# An antibody Fv against a bacterial DUF7660 protein

Let's begin with the surface our antibody covers on its target, a bacterial DUF7660 domain-containing protein. Part is helical and rich in aromatic side chains, and part is made of loops bearing exposed glutamates. Every structure and outcome here comes from model prediction, not experiment.

The target: MDLHEQLAEVMDATTFLAFVHALAADKRANNAWENTNVEAFLDAAIAWAEVSEFGIRQGLSPSNPWAQFATFLYCGKIYE

The starting Fv: VH: EVQLVESGGGLVQPGGSLRLSCAASGFTDSLGKIHWVRQAPGKGLEWVARIDPEDNSKRYADSVKGRFTISADTSKNTAYLQMNSLRAEDTAVYYCSRKIHEGGRMQEVWGQGTLVTVSS VL: DIQMTQSPSSLSASVGDRVTITCRASQDIIFFLAWYQQKPGKAPKLLIYSASILESGVPSRFSGSRSGTDFTLTISSLQPEDFATYYCQQSEDYPYTFGQGTKVEIK

Backbone model:
Amino acid sequence: MDLHEQLAEVMDATTFLAFVHALAADKRANNAWENTNVEAFLDAAIAWAEVSEFGIRQGLSPSNPWAQFATFLYCGKIYE
Amino acid sequence: EVQLVESGGGLVQPGGSLRLSCAASGFTDSLGKIHWVRQAPGKGLEWVARIDPEDNSKRYADSVKGRFTISADTSKNTAYLQMNSLRAEDTAVYYCSRKIHEGGRMQEVWGQGTLVTVSS
Amino acid sequence: DIQMTQSPSSLSASVGDRVTITCRASQDIIFFLAWYQQKPGKAPKLLIYSASILESGVPSRFSGSRSGTDFTLTISSLQPEDFATYYCQQSEDYPYTFGQGTKVEIK
């Protein structure tokens, strides 16, 4: 299961939840996370969302908010 | 203004040890994540190690694993790089950098570098 | 390890020129790429992070873009202070590898 592939496929609640399941499994199986406590995870996701216009500045579309939310969570993992 | 000052570089023989320090000042929040990056003379940049003082998690480049140890003393706002079993290829200027978010923007500050020379 | 292939290795340009430098990642890194400027005897300076977001205080003539695994740094109108070496760095997975650098020289 490739997190990048699942993130790219996010378009609705079903594909979003599939991504979040994969992200949770990644945490359990992989300790390469940059942000390893809840406060750091949320701070990183917020920082990304604020500077990127919730990913619009990086090509995300407001017509697909599920991809924006999934990218938000992914940034919680590794946004420094 | 945030400042980082590296120290502890010098001339050492192969197999020797040095301890580098990265002293940070000019901020009121946490020390943040501290990275070490090195640059051999006339060469490009190479990432070496990172510590997150919040959870004491550490990461190393394969070229230094088992020989280098990164640590931090948050009471002194200082990170350290203990370098053991030094080799000629470890000769480089060693920079530390600090990463932190402020108002939703990444802020990143670098020190001036400290030269490590490993030579017989 | 993720390899970052930077091109060109060097270029000569005049003040006012538009300059483009590219990095290609050996695998998908999404937007987790930074651009640095380094002048001789100085530490690297962050210009752009997350592929396209300007660091505070960096002039707007600098911009970054992404197409798949190809990343571009653009200087829209080169200034005298822009003659330096530029590096990309990925931060998607450890080790956080750099490109080999692009030296921008005065013509």
């Amino acid at each position: 299961m490739d997190l990048h592939e699942q993130l790219a496929e996010v378009m609705d609640a079903t594909t979003f939840l599939a991504f979040v399941h994969a992200l949770a499994a990644d945490k359990r199986a992989n300790n390469a996370w940059e942000n390893t406590n809840v406060e750091a995870f949320l701070d990183a996701a917020i920082a990304w969302a604020e500077v990127s216009e919730f990913g619009i500045r990086q090509g995300l579309s407001p017509s697909n908010p599920w991809a924006q939310f999934a990218t938000f969570l992914y940034c919680g993992k590794i946004y420094e | 203004e945030v400042q980082l000052v590296e120290s502890g570089g010098g001339l050492v023989q192969p197999g020797g040890s040095l301890r580098l320090s990265c002293a940070a000042s000019g901020f009121t929040d946490s020390l943040g994540k501290i990275h070490w990056v090195r640059q051999a003379p006339g060469k490009g940049l190479e990432w070496v190690a990172r510590i997150d003082p919040e959870d004491n998690s550490k990461r190393y480049a394969d070229s230094v694993k088992g020989r280098f140890t990164i640590s931090a003393d948050t009471s002194k706002n200082t990170a350290y790089l203990q370098m053991n079993s030094l080799r000629a290829e470890d000769t480089a200027v060693y920079y530390c950098s600090r990463k932190i978010h402020e108002g939703g923007r990444m802020q990143e500050v670098w020190g001036q570098g400290t030269l490590v020379t490993v030579s017989s | 390890d993720i390899q970052m292939t930077q091109s060109p290795s060097s270029l000569s340009a005049s003040v006012g020129d538009r300059v483009t430098i590219t990095c290609r990642a050996s695998q998908d890194i999404i937007f987790f790429l930074a651009w640095y400027q380094q002048k001789p005897g100085k530490a690297p300076k962050l210009l752009i992070y997350s592929a396209s977001i300007l660091e505070s205080g960096v002039p707007s003539r600098f911009s970054g873009s992404r197409s798949g695994t190809d990343f571009t740094l653009t200087i829209s109108s080169l200034q005298p202070e822009d003659f330096a070496t530029y590096y990309c760095q990925q931060s998607e997975d450890y080790p956080y590898t750099f490109g080999q650098g692009t030296k921008v020289e005065i013509k």

Numbering runs sequentially along each chain, and "heavy" and "light" mark antibody residues. Initially, the light chain lies over the helices around target W48 and Y74, while the heavy chain supplies most of the polar contacts to target E34 and E80. Each candidate is made from the running best and compared with it.

## Light F31S and F32L

These neighbours sit in CDR-L1. Light F31 rests on target W48, Q58, T71 and C75, and light F32 on target Y74, C75, I78 and Y79.

The candidate scores far below the starting design. The model cannot place it reliably, so we have no new contacts to read. Losing both rings probably removes an anchor, though we cannot divide the blame.

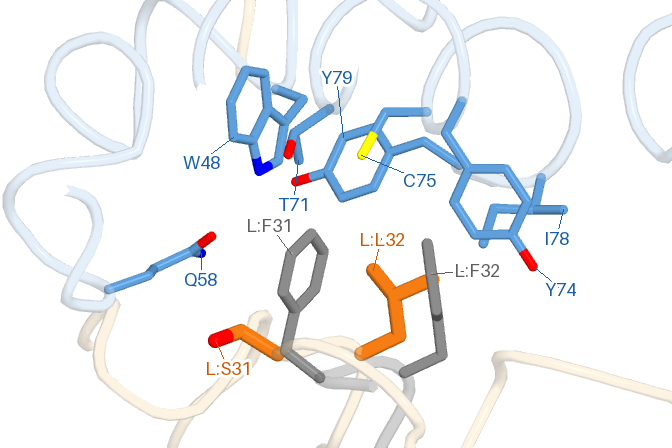
Light F31S and F32L near target W48, Y74 and C75, with old side chains gray, new ones orange and target residues blue. Dashes in these pictures mark polar contacts in a single prediction; the text follows the consensus of the predictions, so the two can differ.

## Light D28S and D93E

Light D28, in CDR-L1, leans on target H4; light D93, in CDR-L3, only grazes target A32.

The predicted effect is neutral, and we keep the starting design. The serine stays against H4 and hydrogen-bonds to it through its own backbone, while the glutamate finds no lasting partner. Apparently little is gained or lost overall.

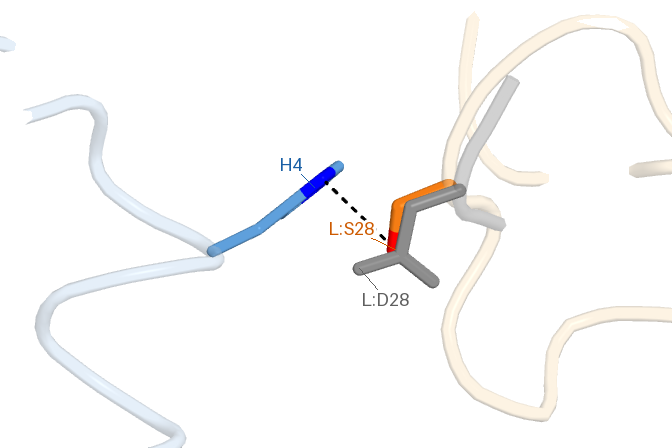
Light D28S beside target H4.

## Light Y94F

In CDR-L3, light Y94 hydrogen-bonds to target E34. This mutation removes its hydroxyl.

Here the predicted effect is positive, and we have a new running best. The phenylalanine lies against target A32 and E34, while heavy D55 and R59 gain hydrogen bonds to the backbone of the same target loop. Since E34 has other polar partners, close packing may be worth more than the hydroxyl.

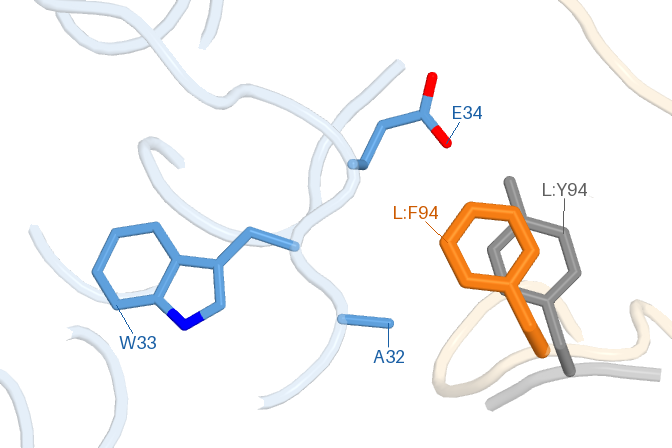
Light Y94F with target A32, W33 and E34.

## Light F31L

Now we change only light F31, the ring touching target W48, Q58, T71 and C75.

This scores far below the running best. Leucine reaches only Q58. Hydrophobicity alone seems insufficient, presumably because a branched side chain cannot cover what a flat ring covers.

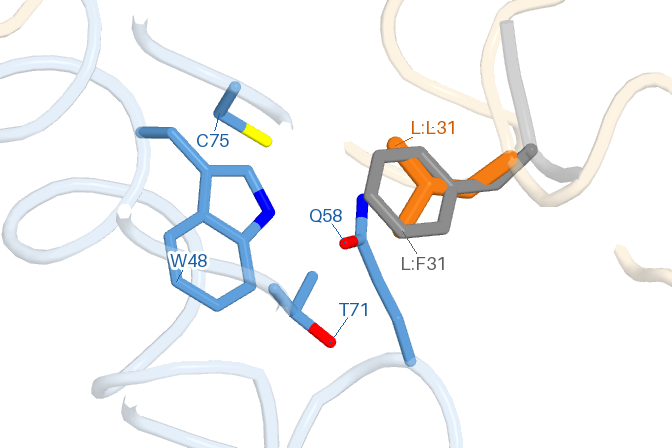
Light F31L with target W48, Q58, T71 and C75.

## Light F31T and S91V

The same ring on the target W48 patch becomes threonine. Light S91, which just brushes target I78 and E80 from CDR-L3, becomes valine.

The predicted effect is negative. Threonine retains only Q58, and valine remains peripheral. The missing ring is the likelier cause, although the pair doesn't isolate it.

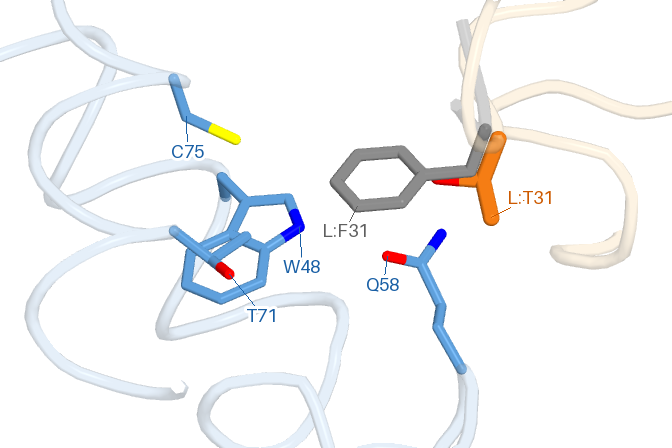
Light F31T with target W48, Q58, T71 and C75.

## Light F32W

Next we enlarge light F32, which nestles against target Y74, C75, I78 and Y79.

The result falls far below the running best. Tryptophan keeps those partners and adds target W48, but light F31 loses target C75, and heavy D55 loses its bond to the target T36 backbone. The bigger ring may crowd its neighbour and shift the antibody.

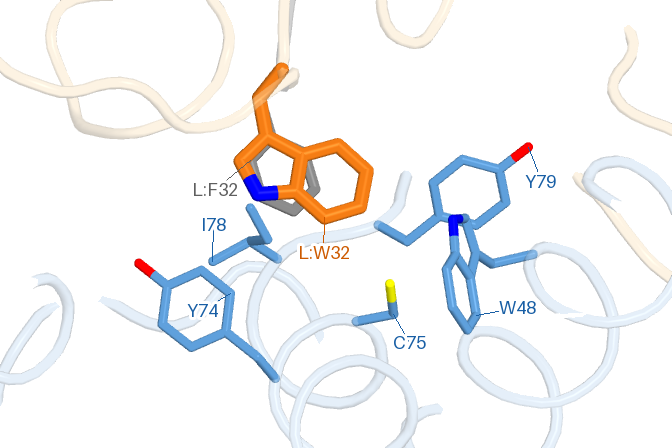
Light F32W among target W48, Y74, C75, I78 and Y79.

## Light F31W

What about the same enlargement next door, where light F31 meets target W48, Q58, T71 and C75?

It scores about level, so the phenylalanine stays. Tryptophan keeps W48, Q58 and T71 but gives up C75. Taken with leucine and threonine, this suggests the position needs an aromatic face, with some latitude in size.

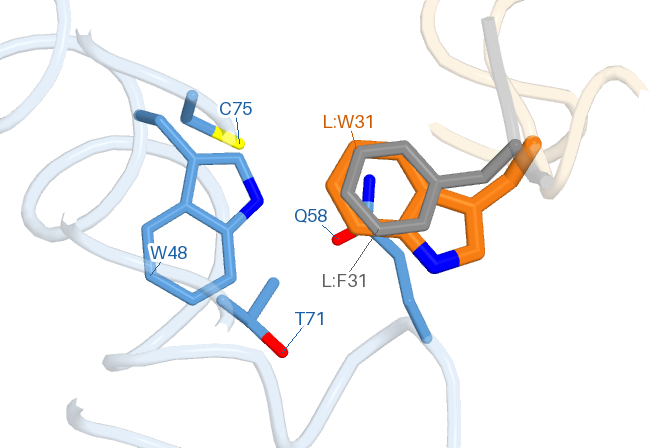
Light F31W with target W48, Q58, T71 and C75.

## Light D28K

In the running best, light D28 touches target H4 and bonds to it through its own backbone. Lysine reverses the charge.

The predicted effect is strongly negative. Lysine still touches H4, but the hydrogen bond disappears. A long, positive side chain may sit poorly beside histidine, though the contacts hardly explain so large a drop.

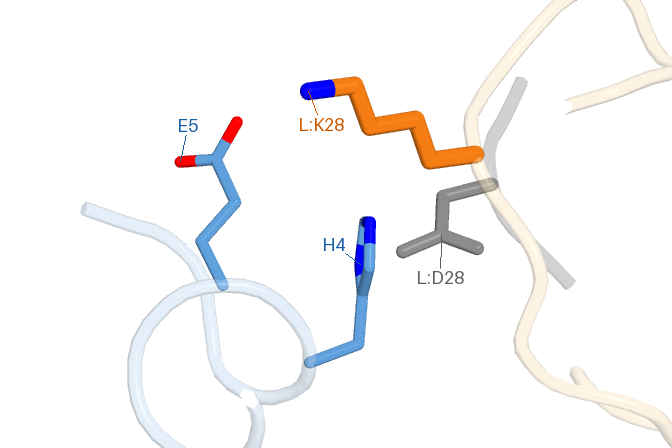
Light D28K near target H4 and E5.

## Light S50R

Light S50, in CDR-L2, uses its backbone to hydrogen-bond to target Q58.

With arginine, the candidate lands far below the running best. That bond survives, and the new side chain reaches target Y79 and the E80 backbone, but heavy D55 loses its bond to the target T36 backbone. Perhaps accommodating the bulk disturbs the fit elsewhere.

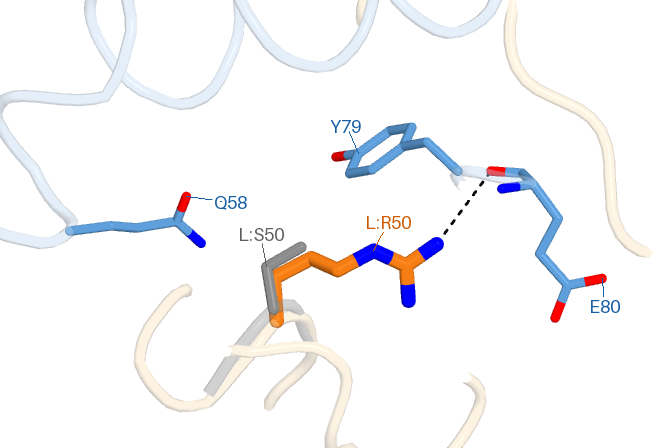
Light S50R with target Q58, Y79 and E80.

## Heavy E54I and K99W

Heavy E54, in CDR-H2, sits near the similarly charged target E39. Heavy K99, in CDR-H3, forms a salt bridge with target E80.

Together, the mutations have a negative predicted effect. Isoleucine touches target N37, and tryptophan packs and hydrogen-bonds with E80, but the salt bridge is gone and heavy H101 loses contact with target Y79. These losses plausibly outweigh any relief from repulsion.

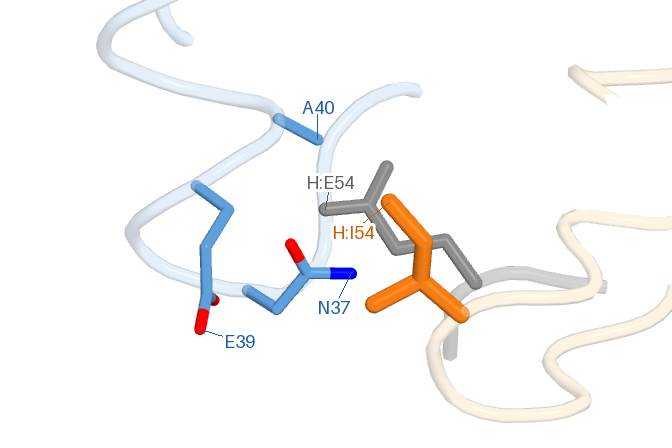
Heavy E54I near target N37, E39 and A40.

## Heavy K33L and E54N

Heavy K33, in CDR-H1, makes a salt bridge to target E34 and a hydrogen bond to target N35. Heavy E54 is again the acid near target E39.

This pair scores far below the running best. Leucine touches target E80 instead, asparagine has no stable contact, and heavy R50 also loses its salt bridge to E34. Stripping that glutamate of positive partners is the likely cost, but neither mutation is tested alone.

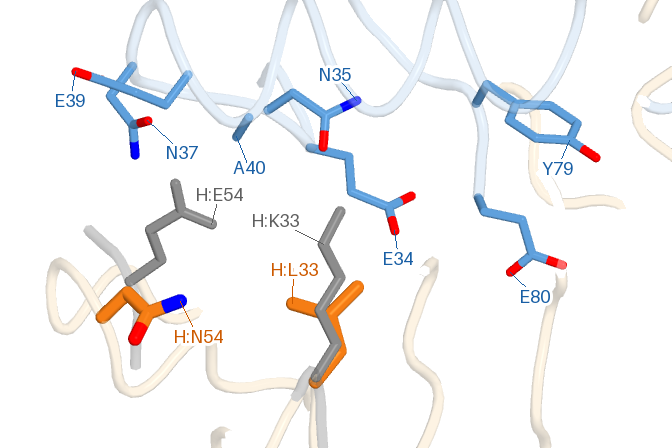
Heavy K33L and E54N near target E34, N35, E39 and E80.

## Light Y96R

Light Y96, in CDR-L3, offers a hydrogen bond to target E34.

The candidate scores above the running best and replaces it. Arginine forms salt bridges with both target E34 and E80, although light F94 slips off target A32. A positive group between these acids probably complements them better than a neutral hydroxyl.

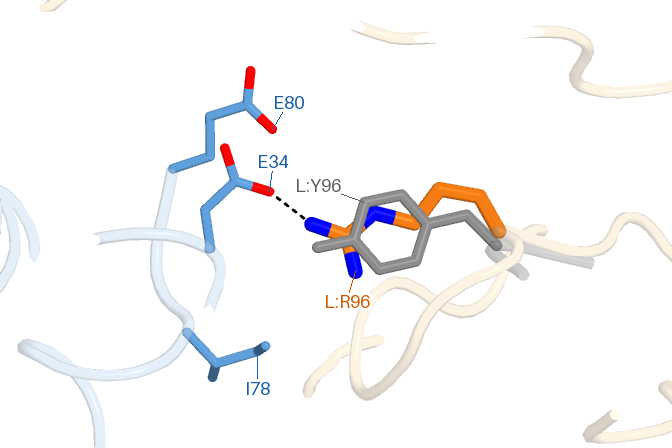
Light Y96R with target E34, I78 and E80.

## Light D28T

At this stage, light D28 lies against target H4 and hydrogen-bonds to it through both backbone and side chain.

For threonine, the predicted effect is negative. The side-chain bond goes, and light F31 loses target W48 and C75. Because serine was tolerated in an earlier pair, charge may not be the whole story; threonine's branching could be displacing CDR-L1.

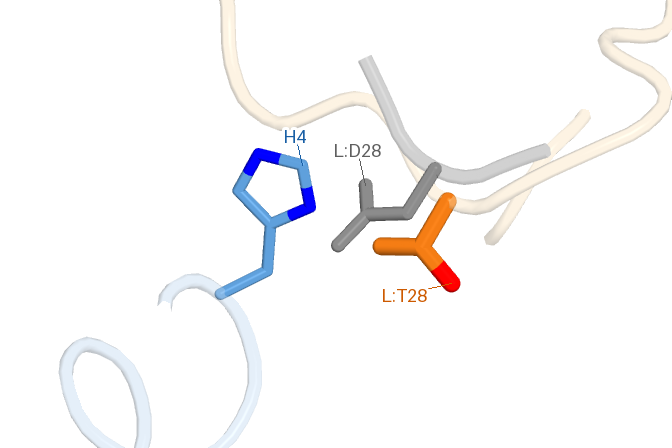
Light D28T beside target H4.

## Heavy S57N and light E92D

Heavy S57, in CDR-H2, scarcely reaches target T36. Light E92, in CDR-L3, hydrogen-bonds to target H4 and Y74 and packs against H4.

The pair scores above the running best, and we carry both forward. Asparagine bonds to the backbone of target W33 and E34 and rests on T36. Aspartate keeps the bonds to H4 and Y74 without the packing, and light F94 regains target A32. The new backbone bonds are an appealing explanation, but either mutation could contribute.

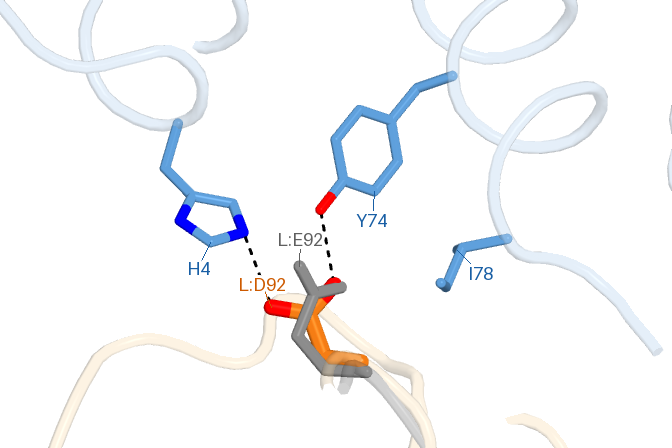
Light E92D with target H4, Y74 and I78.

## Heavy H35N

Heavy H35, beside CDR-H1's K33, hydrogen-bonds to target E80.

The predicted effect is negligible, so we retain histidine. Asparagine hardly reaches E80, and heavy H101 loses its hold there too, while heavy K99 gains packing on it. The remaining partners of E80 may compensate.

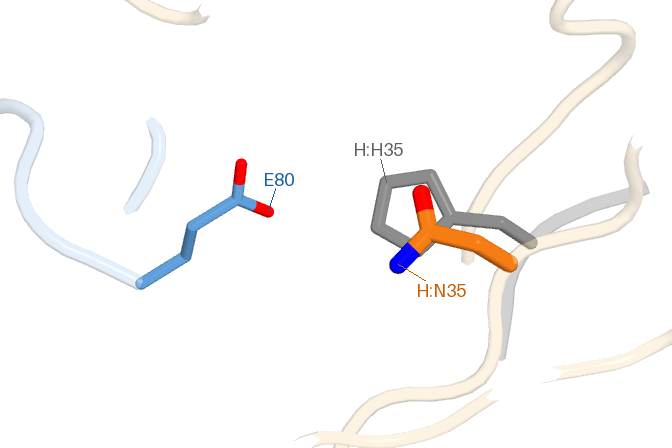
Heavy H35N near target E80.

## Heavy R59K and light I53Y

Heavy R59, in CDR-H2, rests on target A32, and light I53, in CDR-L2, on target V51 and S52.

This candidate comes in below the running best. Lysine keeps A32, and tyrosine extends its contacts to target R57 and Q58, but light S50 loses its bond to Q58. The ring may be intruding, though the lysine could share responsibility.

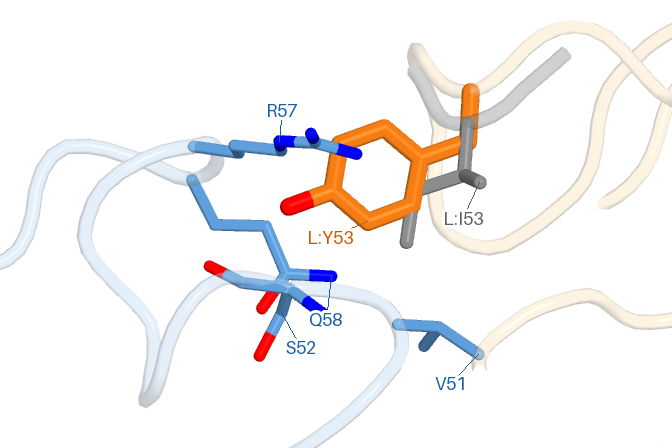
Light I53Y with target V51, S52, R57 and Q58.

## What this target wants

The overall best carries light Y94F, Y96R and E92D with heavy S57N. It scores far above the start, and its interface is predicted with confidence.

The final Fv: VH: EVQLVESGGGLVQPGGSLRLSCAASGFTDSLGKIHWVRQAPGKGLEWVARIDPEDNNKRYADSVKGRFTISADTSKNTAYLQMNSLRAEDTAVYYCSRKIHEGGRMQEVWGQGTLVTVSS VL: DIQMTQSPSSLSASVGDRVTITCRASQDIIFFLAWYQQKPGKAPKLLIYSASILESGVPSRFSGSRSGTDFTLTISSLQPEDFATYYCQQSDDFPRTFGQGTKVEIK

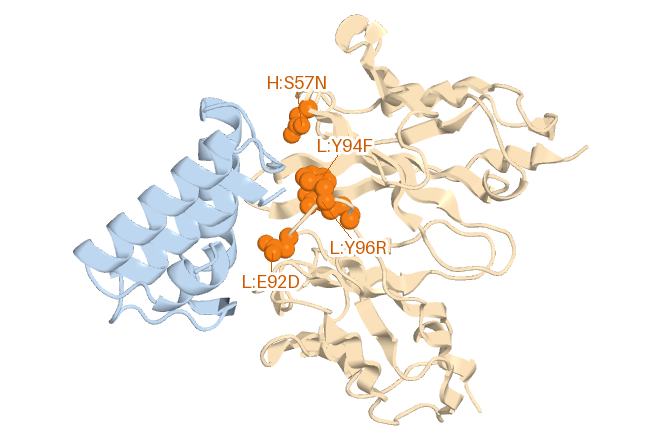
The final complex, with the target pale blue, the antibody pale orange and side chains that differ from the start as orange spheres.

On the helices, the predictions favor aromatic rings: phenylalanine or tryptophan at light 31, over target W48, and phenylalanine at light 32, against target Y74, C75, I78 and Y79. Near target H4, they favor keeping light D28 and a hydrogen-bonding acid at light 92.

Around target E34 and E80, they favor positive charge, with heavy K33 and R50 on E34, heavy K99 on E80, and light R96 bridging both. Along the loop from target A32 to T36, the preferred design offers a plain ring at light 94 and backbone-binding polar groups at heavy D55 and N57.

The predictions disfavor nonaromatic residues at light 31, lysine or threonine at light 28, and pairs of mutations that sacrifice those salt bridges. They also disfavor tryptophan at light 32 and arginine at light 50, where a bulkier side chain touches more of the target yet is predicted to suit it much less well.